The target is addiction module antidote protein, HigA family, from Bacteria.

Target sequence: MREVPYPHPGEILLEEYLKPLGLTQYRLAKAIGVPAPRIGEIVAERRSITADTGLRLSRFFGQSPEFWTGLQASYDREMTRDLMADTLAAIVPWSELSKVTPAAKAAAPRAATSGKRSSRS

Starting minibinder sequence: MKISEMSVKEVYELLKDIESYSEEELADLISQIKEYYDRLGKEEVSEEEEDERGKNNDTLFYVMDRLEKKLEEKRAQ

Co-folded model of the target and the binder:
């Protein structure tokens, strides 16, 4: 069983704003000056909210400039985390990698390339 | 029947048969509904009519989206 704890921003737009206000997607699009299909695609969860659209929505609804793009970023992060869980699990955090290769200031490569130059996770 | 000659309610009712459409039928319906959606969106209407026009446009988009998702499913089979 799988449950996405973060709703797509389009679901939030539809359920928390459009429906309670009795505002159609079409009228919203006209009010903020974007093509109507863009709003429809966001609500259908086929389109991400860009900075441009997010700023227009935030102005229209009276929210902070980053409200919608923040929701989008959170959704993207959580969905990507789920999709690449195995990939992420295979990455060794620097905190663990550095314990195996102590930070010897003169770690010359005598025994294989014990030295590393990796990024943290 | 041509989608352009149907009411929006009749277009919505096309979803009753969504499981029976072929890929070709889905592509054709989607194309026709898009044209209808675009045409309706370009009509000049009074402020009093904007809510109804908006509901109609939203309905057409919903039907188009449902058909597009079904088409994607068939192509993934």
């Amino acid at each position: 069983m799988r449950e996405v704890p973060y709703p797509h921003p389009g679901e939030i737009l539809l359920e928390e704003y459009l429906k309670p206000l009795g505002l159609t997607q079409y009228r919203l699009a006209k009010a903020i000056g974007v093509p109507a299909p863009r709003i429809g695609e966001i609500v259908a969860e086929r389109r991400s909210i860009t900075a441009d659209t997010g700023l227009r929505l935030s102005r229209f609804f009276g929210q902070s400039p980053e409200f919608w793009t923040g929701l989008q970023a959170s959704y993207d992060r959580e969905m990507t985390r789920d999709l690449m869980a195995d990939t992420l699990a295979a990455i060794v955090p620097w905190s663990e990698l550095s314990k195996v290769t102590p930070a010897a200031k003169a770690a010359a490569p005598r025994a294989a390339t014990s030295g590393k130059r990796s990024s943290r996770s | 029947m041509k989608i352009s000659e149907m009411s929006v309610k009749e277009v919505y009712e096309l979803l009753k048969d969504i499981e029976s459409y072929s890929e070709e039928e889905l592509a054709d319906l989607i194309s026709q509904i898009k044209e209808y959606y675009d045409r309706l969106g370009k009509e000049e209407v009074s402020e009093e009519e904007e809510d109804e026009r908006g509901k109609n446009n939203d309905t057409l988009f919903y039907v188009m989206d449902r058909l597009e998702k079904k088409l994607e499913e068939k192509r993934a089979q």

All structures and binding effects here are a model's predictions, not measurements.

Problem: Is binding predicted to survive the binder swaps E47H/F61L intact?

Solution: No, it weakens sharply, so the starting design remains the reference, on which new designs are built. On the binder's third helix, E47 forms a salt bridge with target R27, and F61 rests against target G40 and E41. Losing the charge or the flat ring could matter, but the variant cannot be placed reliably, leaving its contacts unknown.

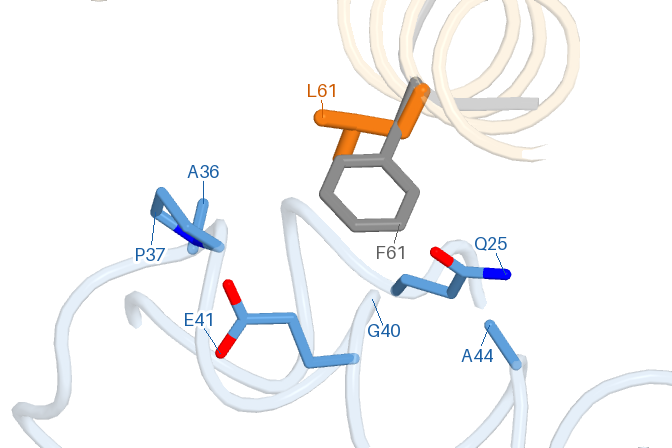
F61L overlaid on the reference pose, with the old side chain gray, the new one orange and target residues, including G40 and E41, blue. Here and below, any dashes link polar atoms that lie close in one sampled model; the discussion ignores those that don't recur across predictions.

Problem: Is Y37L/N57V expected to harm or help the complex?

Solution: Harm it, greatly. In the reference, Y37 on the second helix lies against target P37, and N57 on the third meets target Y26. The variant finds no convincing fit, perhaps because these branched aliphatic side chains match the target's rings poorly.

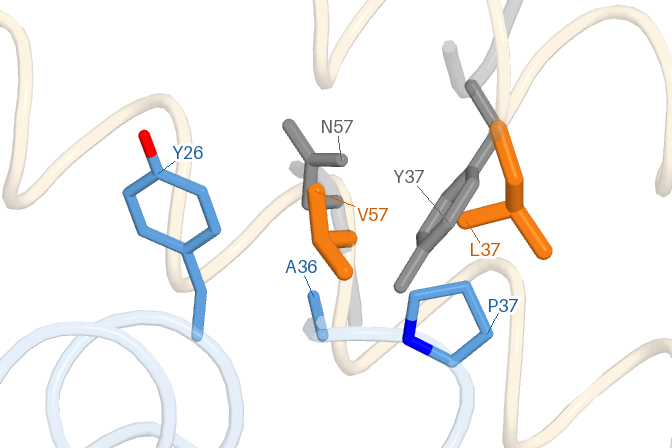
Y37L/N57V beside target Y26, A36 and P37.

Problem: With Y37V/E50Q, does the modelled binder hold onto the target any differently?

Solution: Yes, it loses much of its hold. Binder E50, on the third helix, touches target R27 and pairs with target K30. Glutamine keeps its size without the charge, while valine at 37 may fall short of target P37.

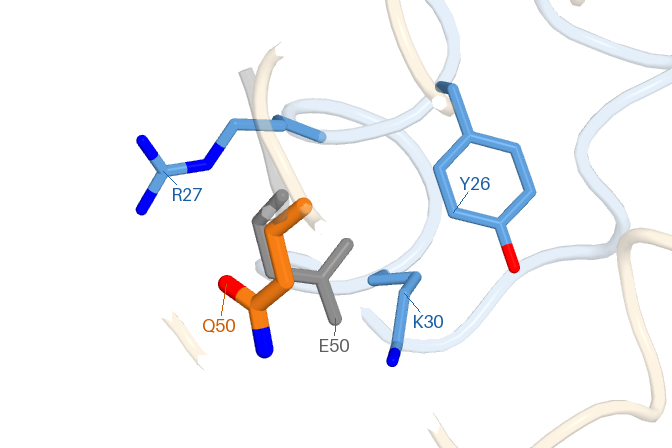
E50Q on the reference pose, near target Y26, R27 and K30.

Problem: What is the predicted binding consequence of Y37E/F61M?

Solution: Decline, and a steep one. The binder rings covering target P37, G40 and E41 give way to flexible chains, which plausibly offer a poorer packing surface. No dependable arrangement emerges to confirm this.

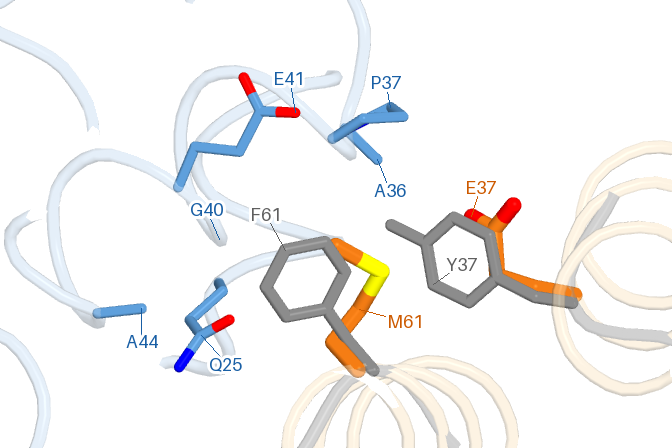
Y37E/F61M on the reference pose, with target P37, G40 and E41.

Problem: How would you characterise the computed effect of G41E/G54A on binding?

Solution: Very unfavourable. Binder G41, on the second helix, hydrogen-bonds through its backbone to target Y26, and binder G54, on the third, grazes target T24 and Y26. Adding side chains may crowd this close approach.

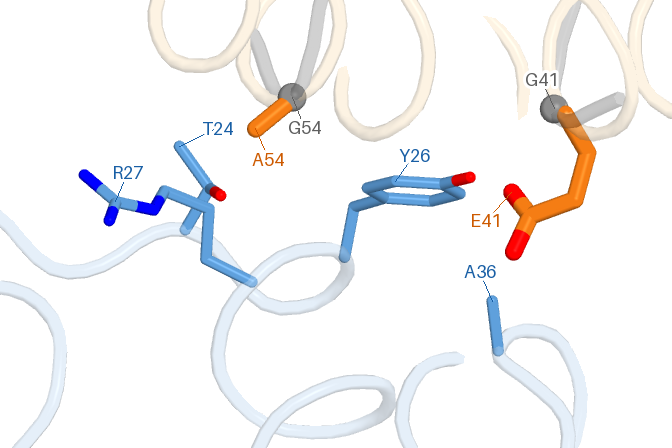
G41E/G54A on the reference pose, around target T24 and Y26.

Problem: Is predicted binding enhanced by E50F/F61R?

Solution: No, it is greatly diminished. Phenylalanine cannot replace the salt bridge from binder E50 to target K30. Arginine at 61 might in principle pair with target E41, but the model offers no trustworthy complex to support that idea.

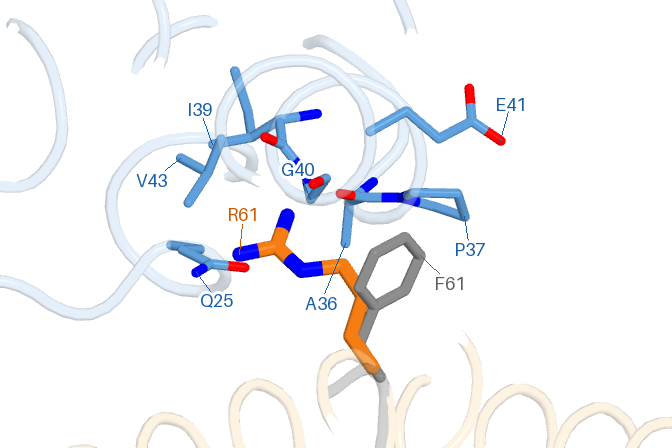
F61R on the reference pose, facing target G40 and E41.

Problem: Does modelled binding survive F61Q/K69Y intact?

Solution: No, it weakens severely. Glutamine puts a polar amide where the binder's ring covered target G40 and E41. Binder K69, further along the third helix, only brushes target A44 and R46, so the ring is the likelier loss, though the swaps are not tested separately.

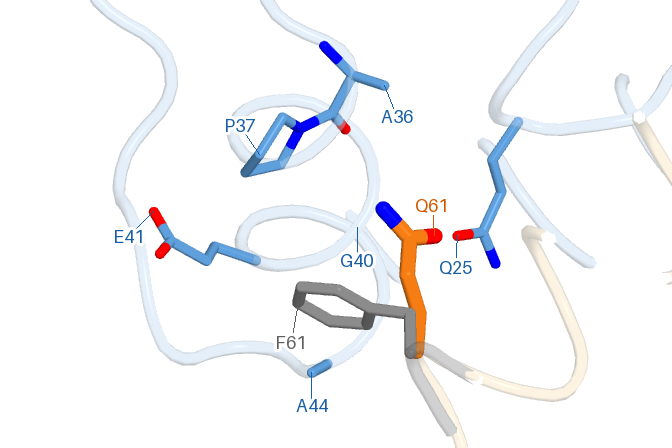
F61Q on the reference pose, near target G40, E41 and A44.

Problem: Is D58F/D65I harmful or helpful to the predicted complex?

Solution: Very harmful. Binder D58, midway along the third helix, nestles against target T24 and Q25 and hydrogen-bonds to the backbone of target Q25 and Y26. Binder D65, two turns on, forms a salt bridge with target R46. Hydrophobic replacements can supply neither polar interaction.

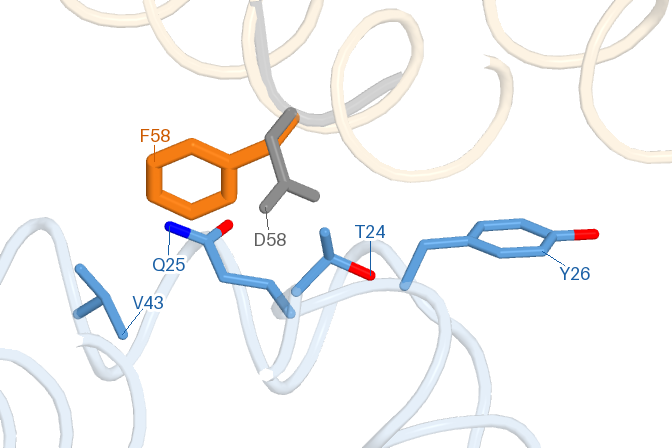
D58F on the reference pose, beside target T24, Q25 and Y26.

Problem: If we swap in Y37K/F61I, is the binder expected to hold on any differently?

Solution: Yes, far less well. Lysine brings a charge toward the target's nonpolar P37, and isoleucine offers no flat face to target G40. Keeping binder position 61 hydrophobic is not enough, at least in this pairing.

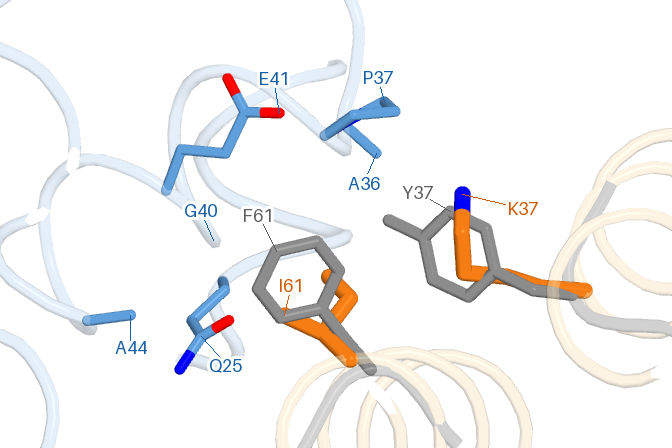
Y37K/F61I on the reference pose, with target P37, G40 and E41.

Problem: What verdict describes the computed effect of Y37R/G41N on binding?

Solution: Decline, by a wide margin. Arginine removes the binder ring that meets target P37, and asparagine may disturb the backbone's approach to target Y26. Without a reliable placement, either explanation is tentative.

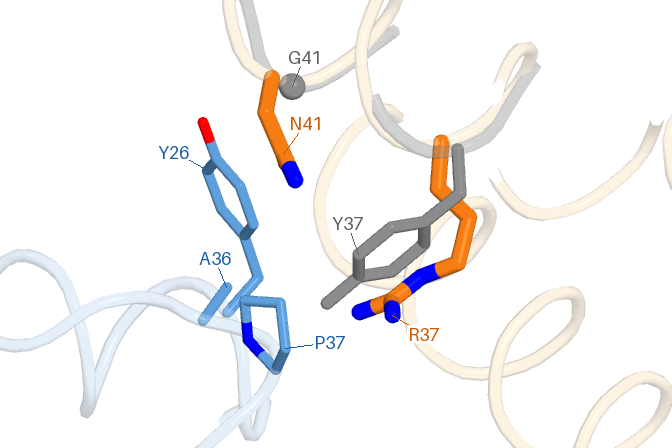
Y37R/G41N near target Y26, A36 and P37.

Problem: How is the predicted effect of E50F/D58N on binding best characterised?

Solution: Strongly unfavourable. Both swaps remove a negative charge. Binder position 50 can no longer pair with target K30, and asparagine at 58, despite its similar shape, probably accepts hydrogen bonds from the target backbone less well.

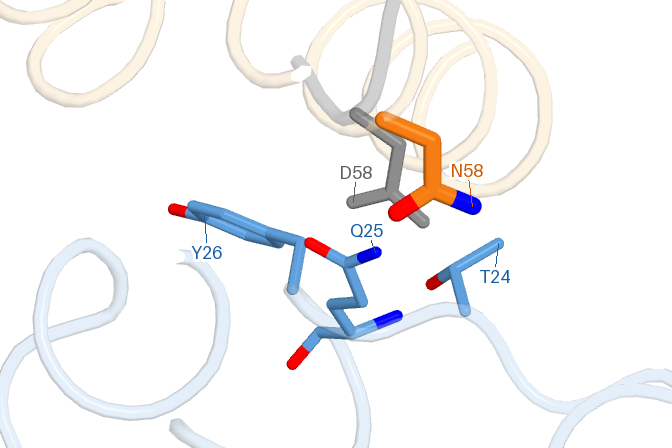
D58N on the reference pose, against target T24, Q25 and Y26.

Problem: Does E43L/N57H enhance modelled binding?

Solution: Yes, greatly, and this design becomes the reference. Binder H57 touches target Y26 as asparagine did, and its ring may suit the tyrosine better. Binder R53, on the third helix, also no longer sits close to the like charge of target K30. Binder position 43, in a loop, has no lasting target contact before or after, but its swap may still contribute.

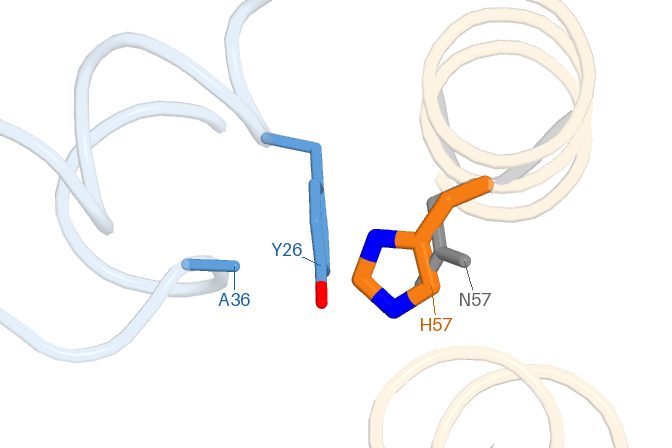
N57H beside target Y26 and A36.

Problem: Is binding expected to survive H57F/D58Q intact?

Solution: No, it weakens drastically. Phenylalanine keeps a ring available for target Y26 but lacks histidine's polar nitrogens. Glutamine is neutral and longer than aspartate, and may miss the backbone of target Q25 and Y26.

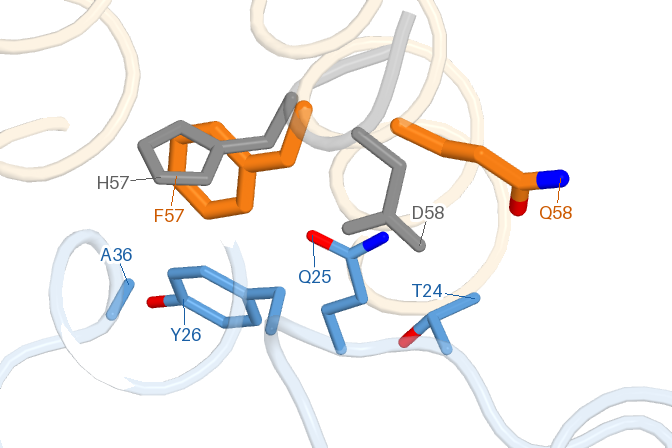
H57F/D58Q on the reference pose, near target T24, Q25 and Y26.

Problem: Does R53H/R75E harm or help the computed complex?

Solution: It helps, and both swaps join the reference. Binder H53 still leans on target Y26, though arginine's hydrogen bond to it disappears, as does the one from binder G41. Meanwhile binder E50 gains salt bridges with target R27 and K30. Position 75, late in the binder's third helix, makes no stable contact either way. Both swaps reduce positive charge, which may suit this basic site.

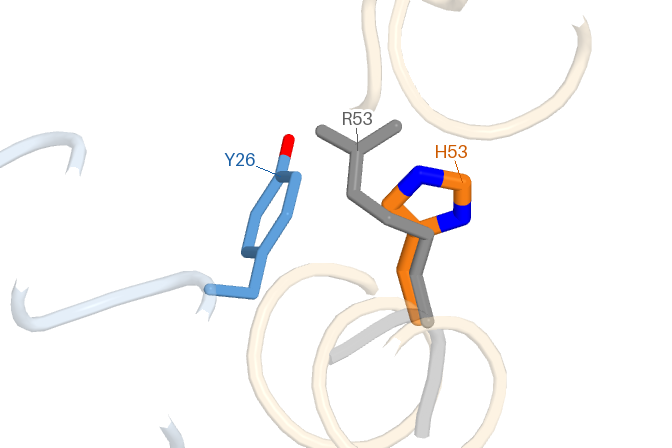
R53H next to target Y26.

Problem: With G54I/D58N swapped in, does the binder's predicted hold change?

Solution: Yes, it is far weaker. Isoleucine adds bulk where glycine skims target T24 and Y26, and asparagine neutralises the side chain bonded to the neighbouring target backbone. Either could unseat the helix.

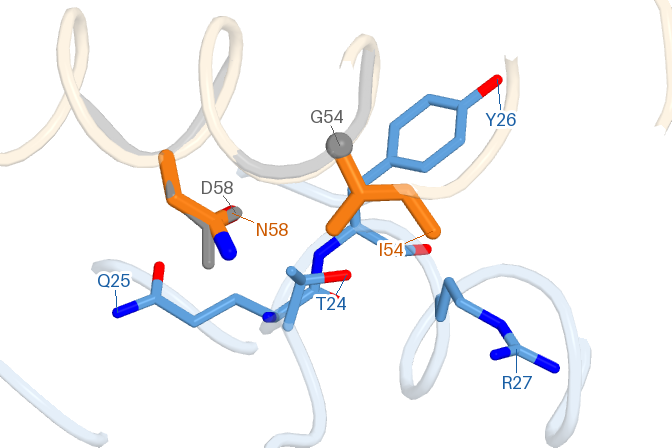
G54I/D58N on the reference pose, with target T24, Q25, Y26 and R27.

Problem: What does E50G/F61K do to expected binding?

Solution: Decline, a large one. Glycine deletes the binder side chain that touches target Y26 and bridges to target R27 and K30, and it may loosen the helix. Lysine replaces the ring over target G40 and E41 with a flexible, charged chain.

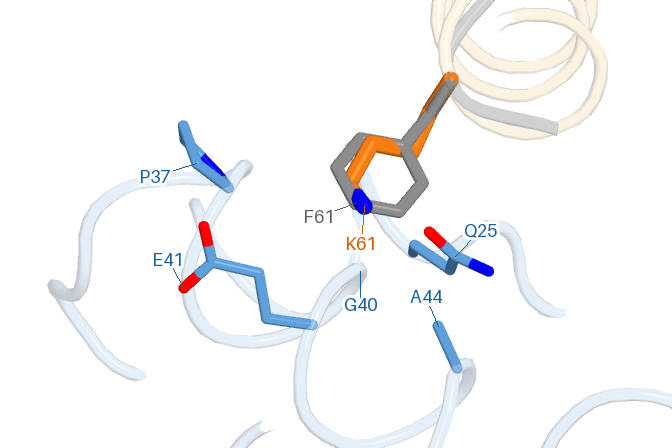
F61K on the reference pose, facing target G40 and E41.

Problem: How would you characterise the modelled effect of G54Q/D58E on binding?

Solution: Highly unfavourable, so the reference stands. Glutamate keeps the charge at binder position 58, but its extra carbon may misalign the hydrogen bonds to target Q25 and Y26. Glutamine at 54 may also lack room.

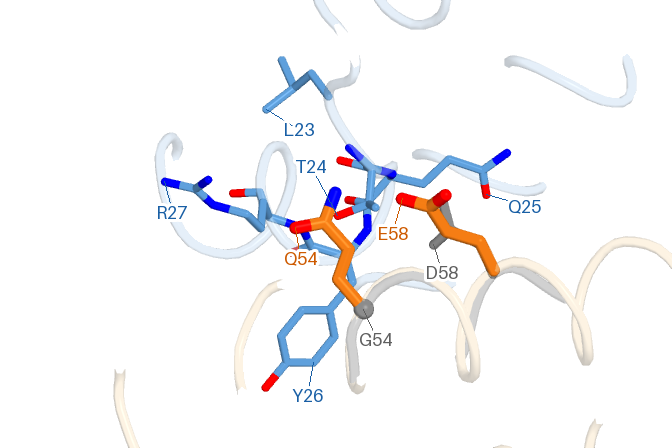
G54Q/D58E on the reference pose, around target T24, Q25 and Y26.

The best design overall carries E43L/R53H/N57H/R75E and is predicted to bind far better than the start, with a confidently modelled interface.

Final sequence: MKISEMSVKEVYELLKDIESYSEEELADLISQIKEYYDRLGKLEVSEEEEDEHGKNHDTLFYVMDRLEKKLEEKEAQ

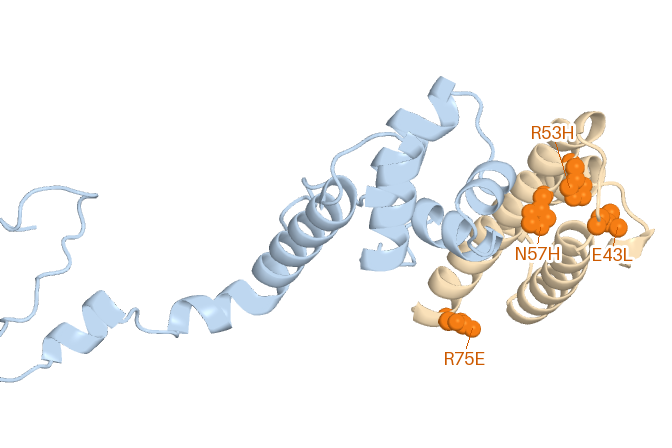
The final complex, with the target pale blue, the binder pale orange and the E43L/R53H/N57H/R75E side chains as orange spheres.

The predictions favour a binder that works mainly through its third helix. Aspartate at 58 meets the backbone of target Q25 and Y26, phenylalanine at 61 covers target G40 and E41, and histidines at 53 and 57 lie against target Y26. From the second helix, tyrosine at 37 covers target P37. Acidic binder residues answer the target's positive charges: E50 pairs with target R27 and K30, while binder D65 and E72 pair with target R46. Binder K69 rests on that arginine and hydrogen-bonds to the backbone of target A44.

The predictions disfavour losing the binder's rings at 37 and 61, neutralising 50, replacing the aspartate at 58, or enlarging the glycines at 41 and 54. Because every swap comes in a pair, and none of the rejected designs yields a reliable complex, these preferences for single positions remain inferences.